Scientist: A methionine sits on a strand at this site, offering a partner both a greasy side chain and backbone hydrogen bonds. It belongs to a bacterial N-(5'-phosphoribosyl)anthranilate isomerase.

The target sequence is: MDCRIKICGVTREEDVALVSASGADYVGLLVNMPSARTLTPERAVELAALSGIPAILLFMGSPAELVAETARAARAAGVQIQGDETPEFIACIRPLLDCEIWKGIHLPAAGDGDCDERAALDLMRLHAAAGADRLLLDTVSIEGGKRRMGGTGRVYDWDAAARIASLSPRPVFMAGGLNPDNVADAIRRVRPFGVDLAGGVESAPGIKDPAKVAAFVRSVRSAI

The starting minibinder, 64 residues long, is: MSDEDEFEELLEQFIERFDMDDEEKEQFEKFFKNQFEQYKKSGKIEEFFEMYKKQLEKGYFFFI

Here is the predicted structure of the unmutated complex.
Amino acid sequence: MDCRIKICGVTREEDVALVSASGADYVGLLVNMPSARTLTPERAVELAALSGIPAILLFMGSPAELVAETARAARAAGVQIQGDETPEFIACIRPLLDCEIWKGIHLPAAGDGDCDERAALDLMRLHAAAGADRLLLDTVSIEGGKRRMGGTGRVYDWDAAARIASLSPRPVFMAGGLNPDNVADAIRRVRPFGVDLAGGVESAPGIKDPAKVAAFVRSVRSAI
Amino acid sequence: MSDEDEFEELLEQFIERFDMDDEEKEQFEKFFKNQFEQYKKSGKIEEFFEMYKKQLEKGYFFFI
Repeated sequence: MDCRIKICGVTREEDVALVSASGADYVGLLVNMPSARTLTPERAVELAALSGIPAILLFMGSPAELVAETARAARAAGVQIQGDETPEFIACIRPLLDCEIWKGIHLPAAGDGDCDERAALDLMRLHAAAGADRLLLDTVSIEGGKRRMGGTGRVYDWDAAARIASLSPRPVFMAGGLNPDNVADAIRRVRPFGVDLAGGVESAPGIKDPAKVAAFVRSVRSAI
Repeated sequence: MSDEDEFEELLEQFIERFDMDDEEKEQFEKFFKNQFEQYKKSGKIEEFFEMYKKQLEKGYFFFI
């Protein structure tokens, strides 16, 4: 298996079962996040227990104790720290966890300005040194003075992402605007360790579409 | 000012600063109240205020 697959933002028991049987490598569960896909810590633990594949729990701005307690209760394979948390936060949670730590790194959507590749790499190196095991590139959009992450369907500059991934200190996941139609091209251009999505395989926010999930997995597996 | 009063003031500042629509307000309010309660449980309410006031001042917020 050349490229890993995470299907994120799962909210329902039938979708945990669907994703577990799909050929994906990870299920992603959002814990107390500003999202239609958010789960309570208790619900995330319940869904993780039903998963036939490793679960990654996502957090944004949560206290270290909640991250550690929820990850342990869920027997999570990892946590994904998705906001603007610092390397110091990663260093703080590292000793509290016996699972992987993934850190989200935000790249501007294509057309929203140039990607500062050196700044992104510097930040990635600081998080890796602090204890992050995986780095996940995601799109941030700037609209009307708001920064938005995920859910927009927008991609970042894949040529910039390819250069960043080639120099990354840790395996890189690509997220941000991926779907069954574009993921093979993204993989060929960026050569990531894995890919991640939520909305690109949904019929509605938090509701997975079985045909889109299957198509996505086929597209990833067919990429060279 | 009580922690609850400070929380409500900060919540209002976020909603106004980022010109949230109704769906964004609902998602943010639920998220922000849950975070406040989690930081209270952890005995770290001052960290909550420090972190989110800094985020408000820097002018960015993320919806997922």

Colleague: That methionine is the target's M149. All the structures and binding effects we discuss are inferred by computation, not observed. Each candidate is compared with the parent, the best design up to that point.

Scientist: What about F62N, on the binder's strand?

Colleague: F62 lies against target M60, D84, H106, V140, R147 and M149. Predicted affinity falls. Asparagine keeps the methionines and hydrogen-bonds to D84, but that apparently cannot replace the ring's broad coverage.

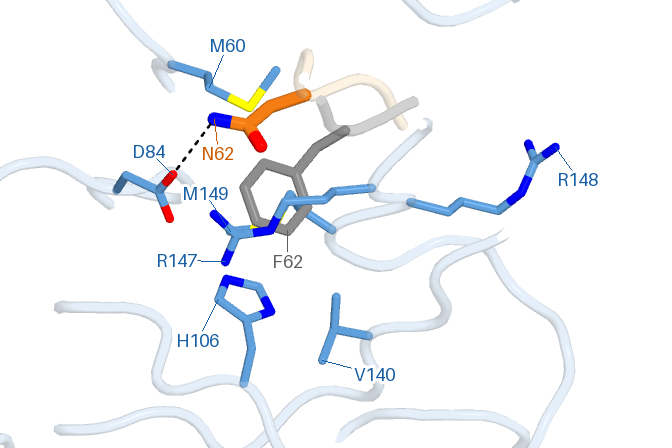
F62N near target M60, D84, H106 and M149, with the old side chain gray, the new one orange and target residues blue. In every panel, a dashed line is a polar contact in that particular model; a bond that most other predictions lack is treated as absent in the text.

Scientist: And E24F, in the binder's second helix?

Colleague: E24 forms salt bridges with target K146 and R148. Computed binding goes down sharply. Phenylalanine only grazes target P34, and leaving those positive charges without their acidic partner is the likely cost.

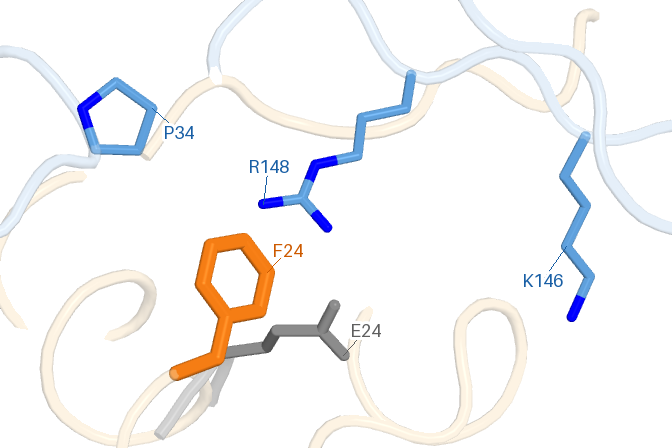
E24F with target P34, K146 and R148.

Scientist: How does F62V do?

Colleague: It replaces the same ring, between target M60, H106 and M149, with a smaller hydrophobe. The modelled interaction gets weaker. Valine reaches only the methionines, suggesting that greasiness without size is insufficient.

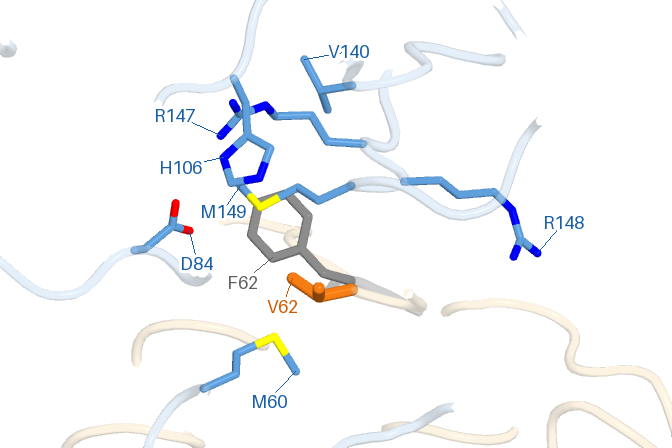
F62V with target M60, H106, R147 and M149.

Scientist: What happens with F31S?

Colleague: Binder F31 rests on target M33 and P34 from the second helix. The swap is predicted to diminish binding. Serine still touches both, but presumably buries much less of their nonpolar surface.

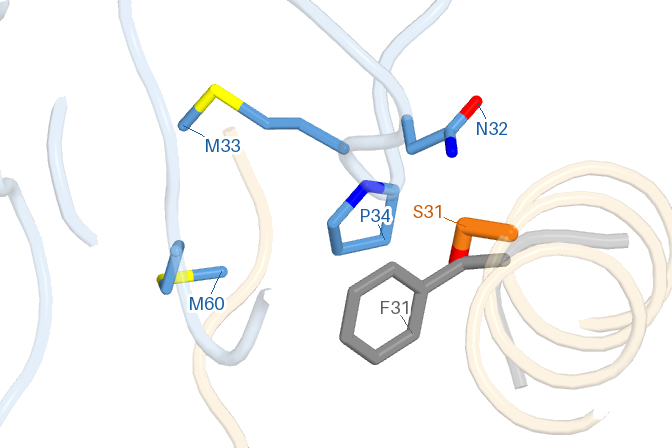
F31S with target M33 and P34.

Scientist: And S42A, farther along that helix?

Colleague: S42 just brushes target P63 and E65. Predicted affinity is essentially unchanged. Alanine settles against E65, and the lost hydroxyl seems to matter little. The parent keeps serine.

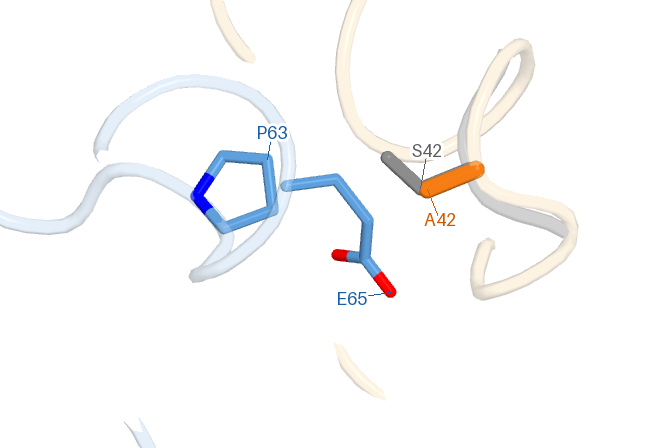
S42A with target P63 and E65.

Scientist: What does F62A do?

Colleague: It reduces the ring spanning target M60, H106 and M149 to a methyl group. Computed binding goes down. Alanine touches only M149. Like asparagine and valine, it probably leaves too much space unfilled.

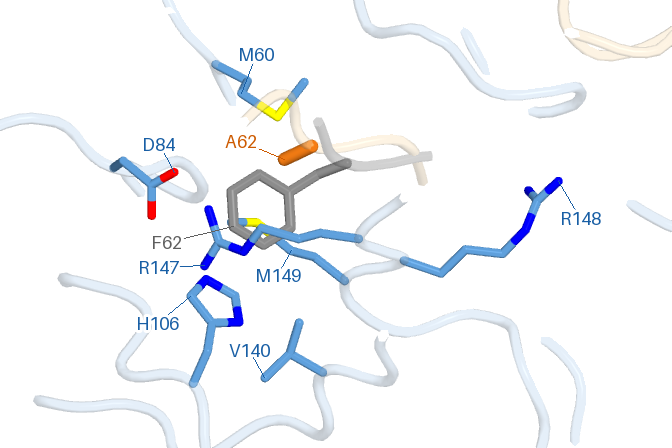
F62A with target M60, H106, R147 and M149.

Scientist: Suppose N34V/Y52Q go in together.

Colleague: Binder N34 hydrogen-bonds to target N32, while Y52, in the third helix, skims target M60 and G61. The pair is predicted to diminish binding. Valine touches N32 without the hydrogen bond, and glutamine finds no lasting contact. The missing bond may matter, but neither swap is isolated.

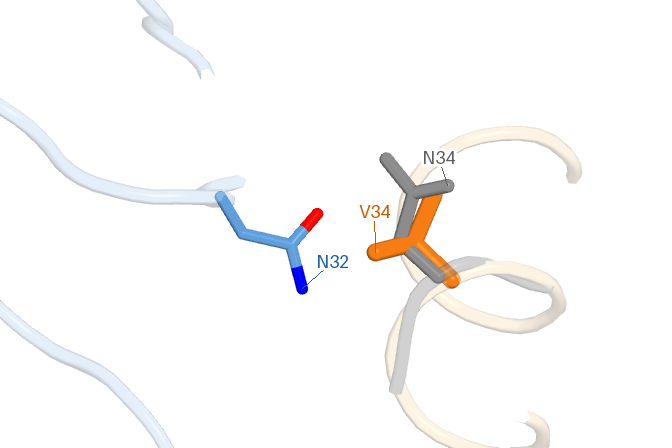
N34V with target N32.

Scientist: What about F63S?

Colleague: Binder F63 pairs its backbone with that of target M149. Predicted affinity falls. Serine keeps the pairing and adds another with target G151, so these bonds don't explain the result. Elsewhere, binder E24 loses its salt bridge to target K146, which may contribute.

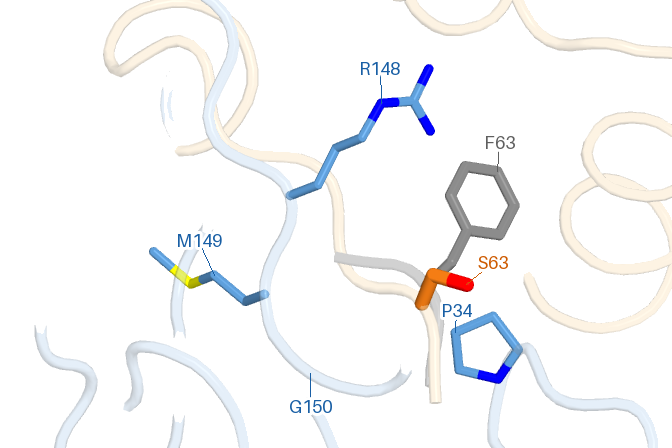
F63S with target P34, R148, M149 and G150.

Scientist: And F18I, in the first helix?

Colleague: Binder F18 leans on target K146. The modelled interaction stays about the same. Isoleucine hardly reaches the lysine, so that ring contact appears dispensable here. The swap is not kept.

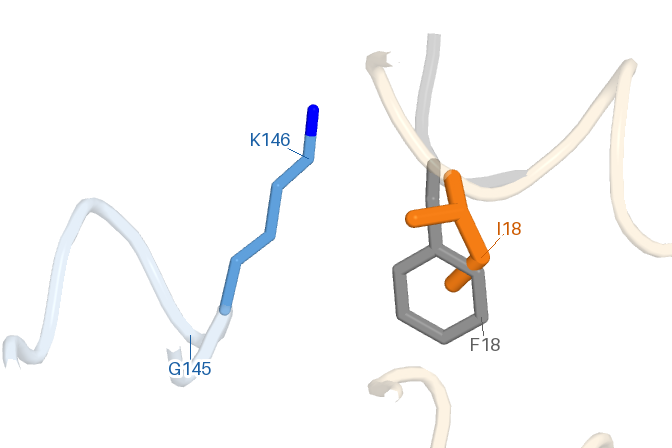
F18I with target G145 and K146.

Scientist: How does Q38F/I64F fare?

Colleague: Q38, in the binder's second helix, touches target P63 and L66. The terminal I64 lies against target M33, S35, M60 and M149, with backbone hydrogen bonds to P34 and S35. Predicted affinity rises, making this the parent. F38 extends its reach to target N32 and P41, while F64 keeps the backbone bonds and adds side-chain contact with P34 and Q82. The rings plausibly fill these largely nonpolar patches better, though their contributions can't be separated.

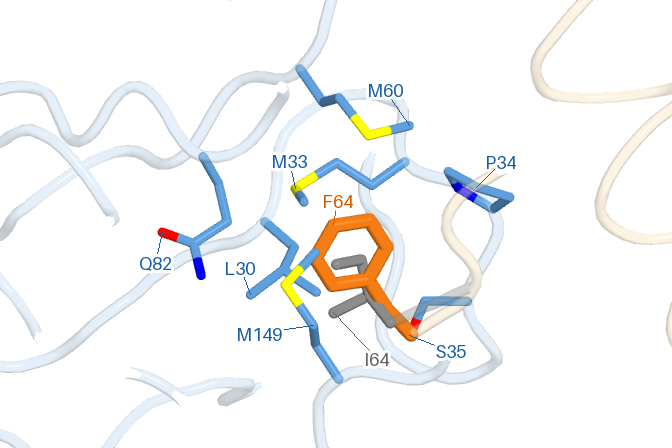
I64F with target M33, P34, M60, Q82 and M149.

Scientist: What does F61V do to that parent?

Colleague: F61, on the binder's strand, now touches target P34 and M60 and pairs its backbone with R147. Computed binding goes up, and V61 is carried forward. Valine retains that pairing, adds one with target G145 and rests against K146, while binder F63 picks up the P34 contact. Valine's branched side chain favors strands, which may help the backbones align.

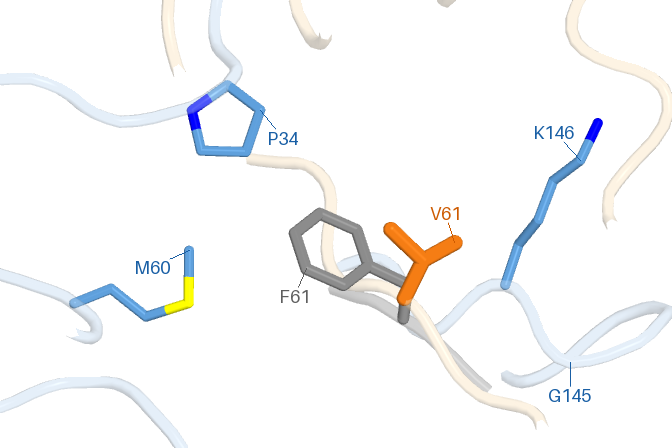
F61V with target P34, M60, G145 and K146.

Scientist: And Y39N/F64Y?

Colleague: Y39, in the binder's second helix, hydrogen-bonds to the target's G61 backbone and covers S62 and P63. Binder F64 nestles among target M33, P34, M60, Q82 and M149. The modelled interaction gets weaker. N39 only brushes P63, and Y64 shifts toward target L30 and G150, losing M60 and the backbone bond to S35. Either the shortened side chain or a hydroxyl in greasy surroundings could be responsible.

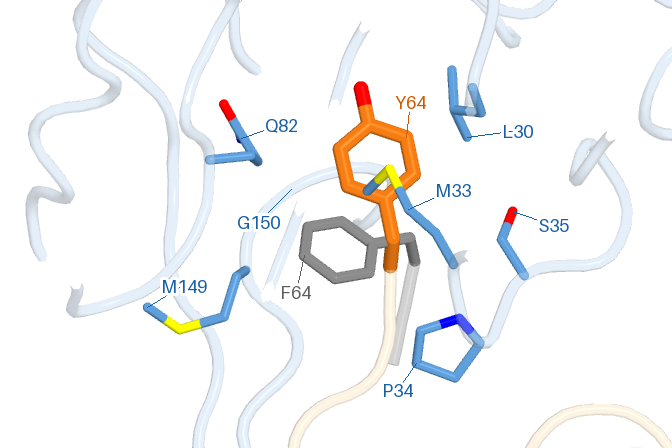
F64Y with target L30, M33, P34, Q82 and M149.

Scientist: What about Y52F/F63I?

Colleague: Binder Y52 grazes target G61. Binder F63 now touches target P34 and K146 and pairs its backbone with R147 and M149. Together the swaps are predicted to diminish binding. F52 remains peripheral, while I63 keeps only the M149 pairing. That makes the lost ring the likelier cause, without proving it.

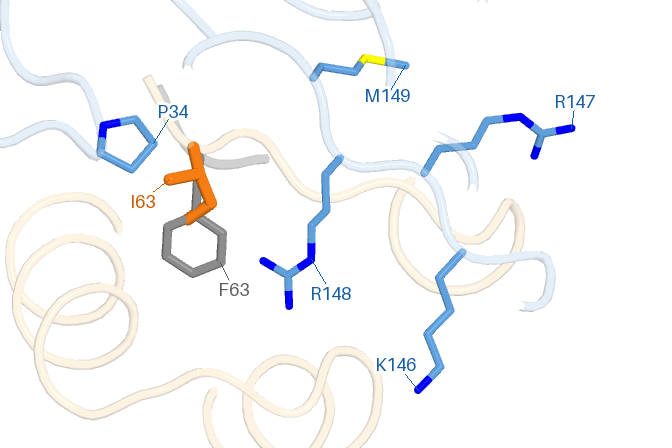
F63I with target P34, K146, R147 and M149.

Scientist: And F31W/F63I?

Colleague: In this parent, binder F31 covers target N32, M33, P34 and M60, while F63 holds the strand at target R147 and M149. Predicted affinity falls steeply. Tryptophan keeps the same neighbors, but I63 loses its backbone pairing altogether. The bulkier ring may displace a strand already loosened by isoleucine, though the blame can't be divided.

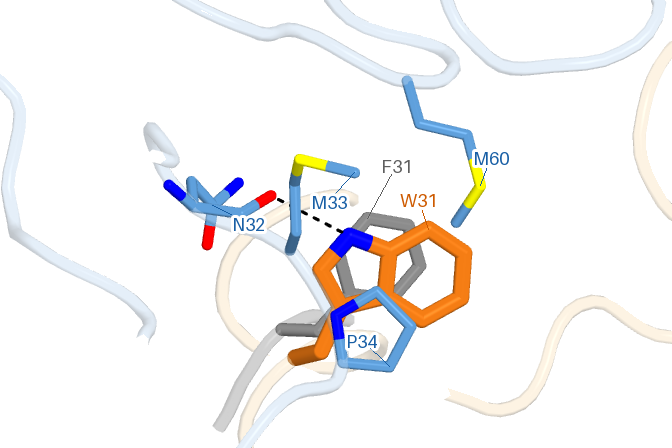
F31W with target N32, M33, P34 and M60.

Scientist: What comes of E24K/Q35N?

Colleague: Binder E24 bridges to target K146 and R148. Q35, in the same helix, hydrogen-bonds to target N32 and S62 and the backbones of M60 and G61. The modelled interaction gets much weaker. K24 makes no stable contact, and N35 keeps only the G61 bond. Charge repulsion and an amide too short to span the loops probably both contribute.

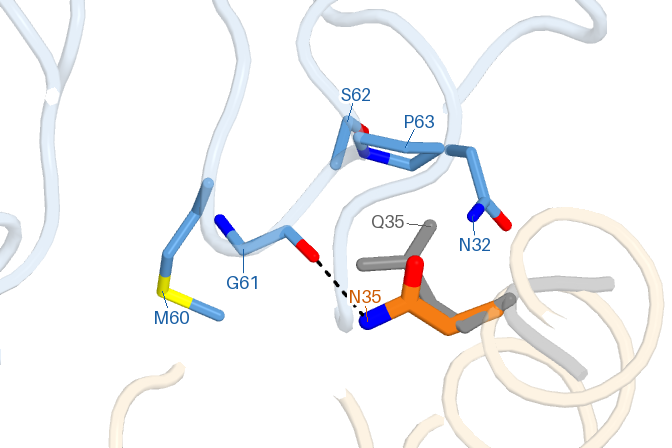
Q35N with target N32, M60, G61 and S62.

Scientist: How about F18Y/M51H?

Colleague: Binder F18 now touches target G145 and K146, with a backbone bond to the lysine. M51, in the binder's third helix, skims target G61. Computed binding goes down. Y18 retains only side-chain contact with K146, and H51 sits against G61. Binder V61 also loses its pairing with target G145, so a disturbed strand edge is one possibility.

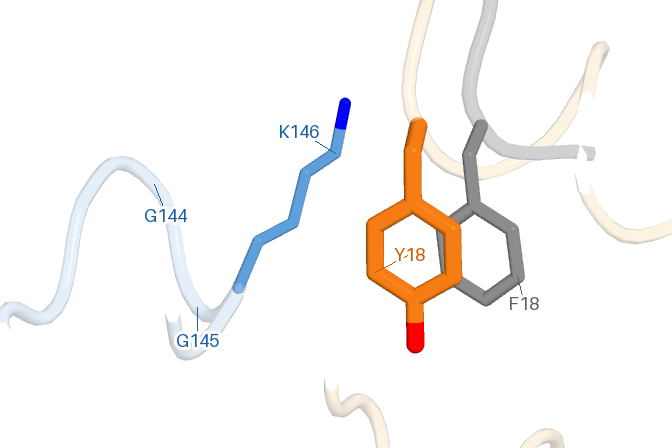
F18Y with target G144, G145 and K146.

Scientist: And N34L/M51R?

Colleague: Binder N34 hydrogen-bonds to target N32, and M51 lies at the fringe of target G61. Predicted affinity falls. Leucine touches target N32 and T40 without a hydrogen bond, while arginine bonds to the G61 backbone. Meanwhile binder Q35 loses its bonds to target N32, M60 and S62, suggesting that the pair disrupts this polar network.

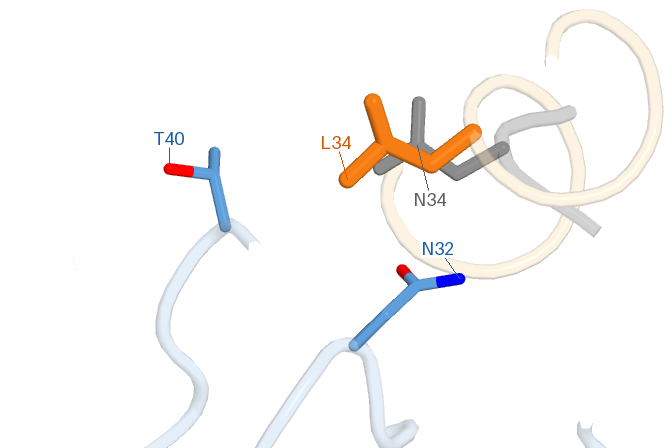
N34L with target N32 and T40.

Scientist: What about G59L/Y60F, in the loop before the binder's strand?

Colleague: G59 brushes target G145, and Y60 hydrogen-bonds to target D84 while lying against R147. The pair is predicted to diminish binding. Leucine makes only glancing contacts. F60 touches target R147 and M149 but has no hydroxyl for D84. That loss, or the loop's reduced flexibility without glycine, could explain it.

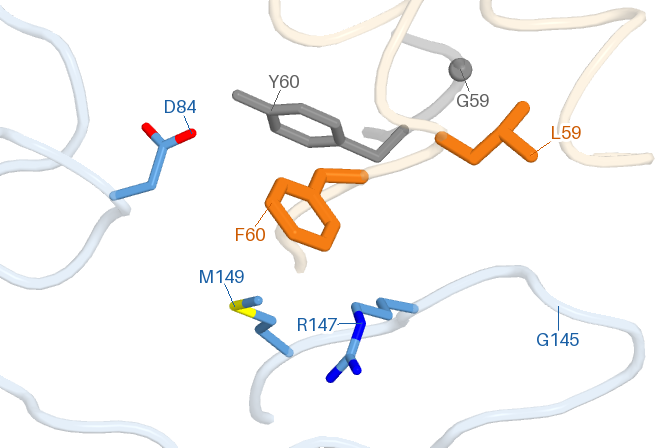
G59L/Y60F with target D84, G145, R147 and M149.

Scientist: Which design comes out best overall?

Colleague: The one carrying Q38F/F61V/I64F. Its modelled interface is confident, and it is predicted to bind more strongly than the starting design.

Its sequence is: MSDEDEFEELLEQFIERFDMDDEEKEQFEKFFKNQFEFYKKSGKIEEFFEMYKKQLEKGYVFFF

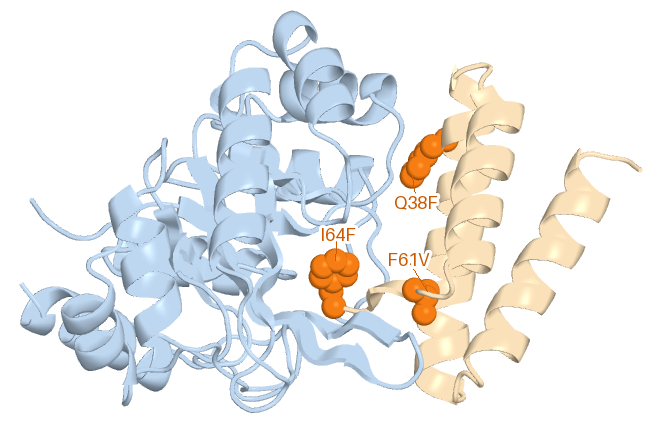
The whole final complex, with the target pale blue, the binder pale orange and side chains that differ from the start as orange spheres.

Scientist: So what does this target want from a binder?

Colleague: The predictions favor a strand paired with target G145, R147 and M149, with valine at binder position 61 and phenylalanines at 62 and 63. They also favor phenylalanine at 31, over target M33 and P34, and, as a pair, at 38 and 64, against target P63 and L66 and among the methionines respectively.

For polar contacts, they favor an acid at binder position 24 facing target K146 and R148. With less certainty, since these change only in combinations, they support keeping binder N34, Q35 and Y39 for hydrogen bonds to the target's N32 and M60 to S62 loops, and binder Y60 for target D84.

Binder F18 and S42 tolerate isoleucine and alanine in the starting design, with no predicted gain. The changes to avoid are shrinking the rings at 31, 62 or 63, removing the negative charge at 24, and giving up the surrounding hydrogen bonds for extra nonpolar contact.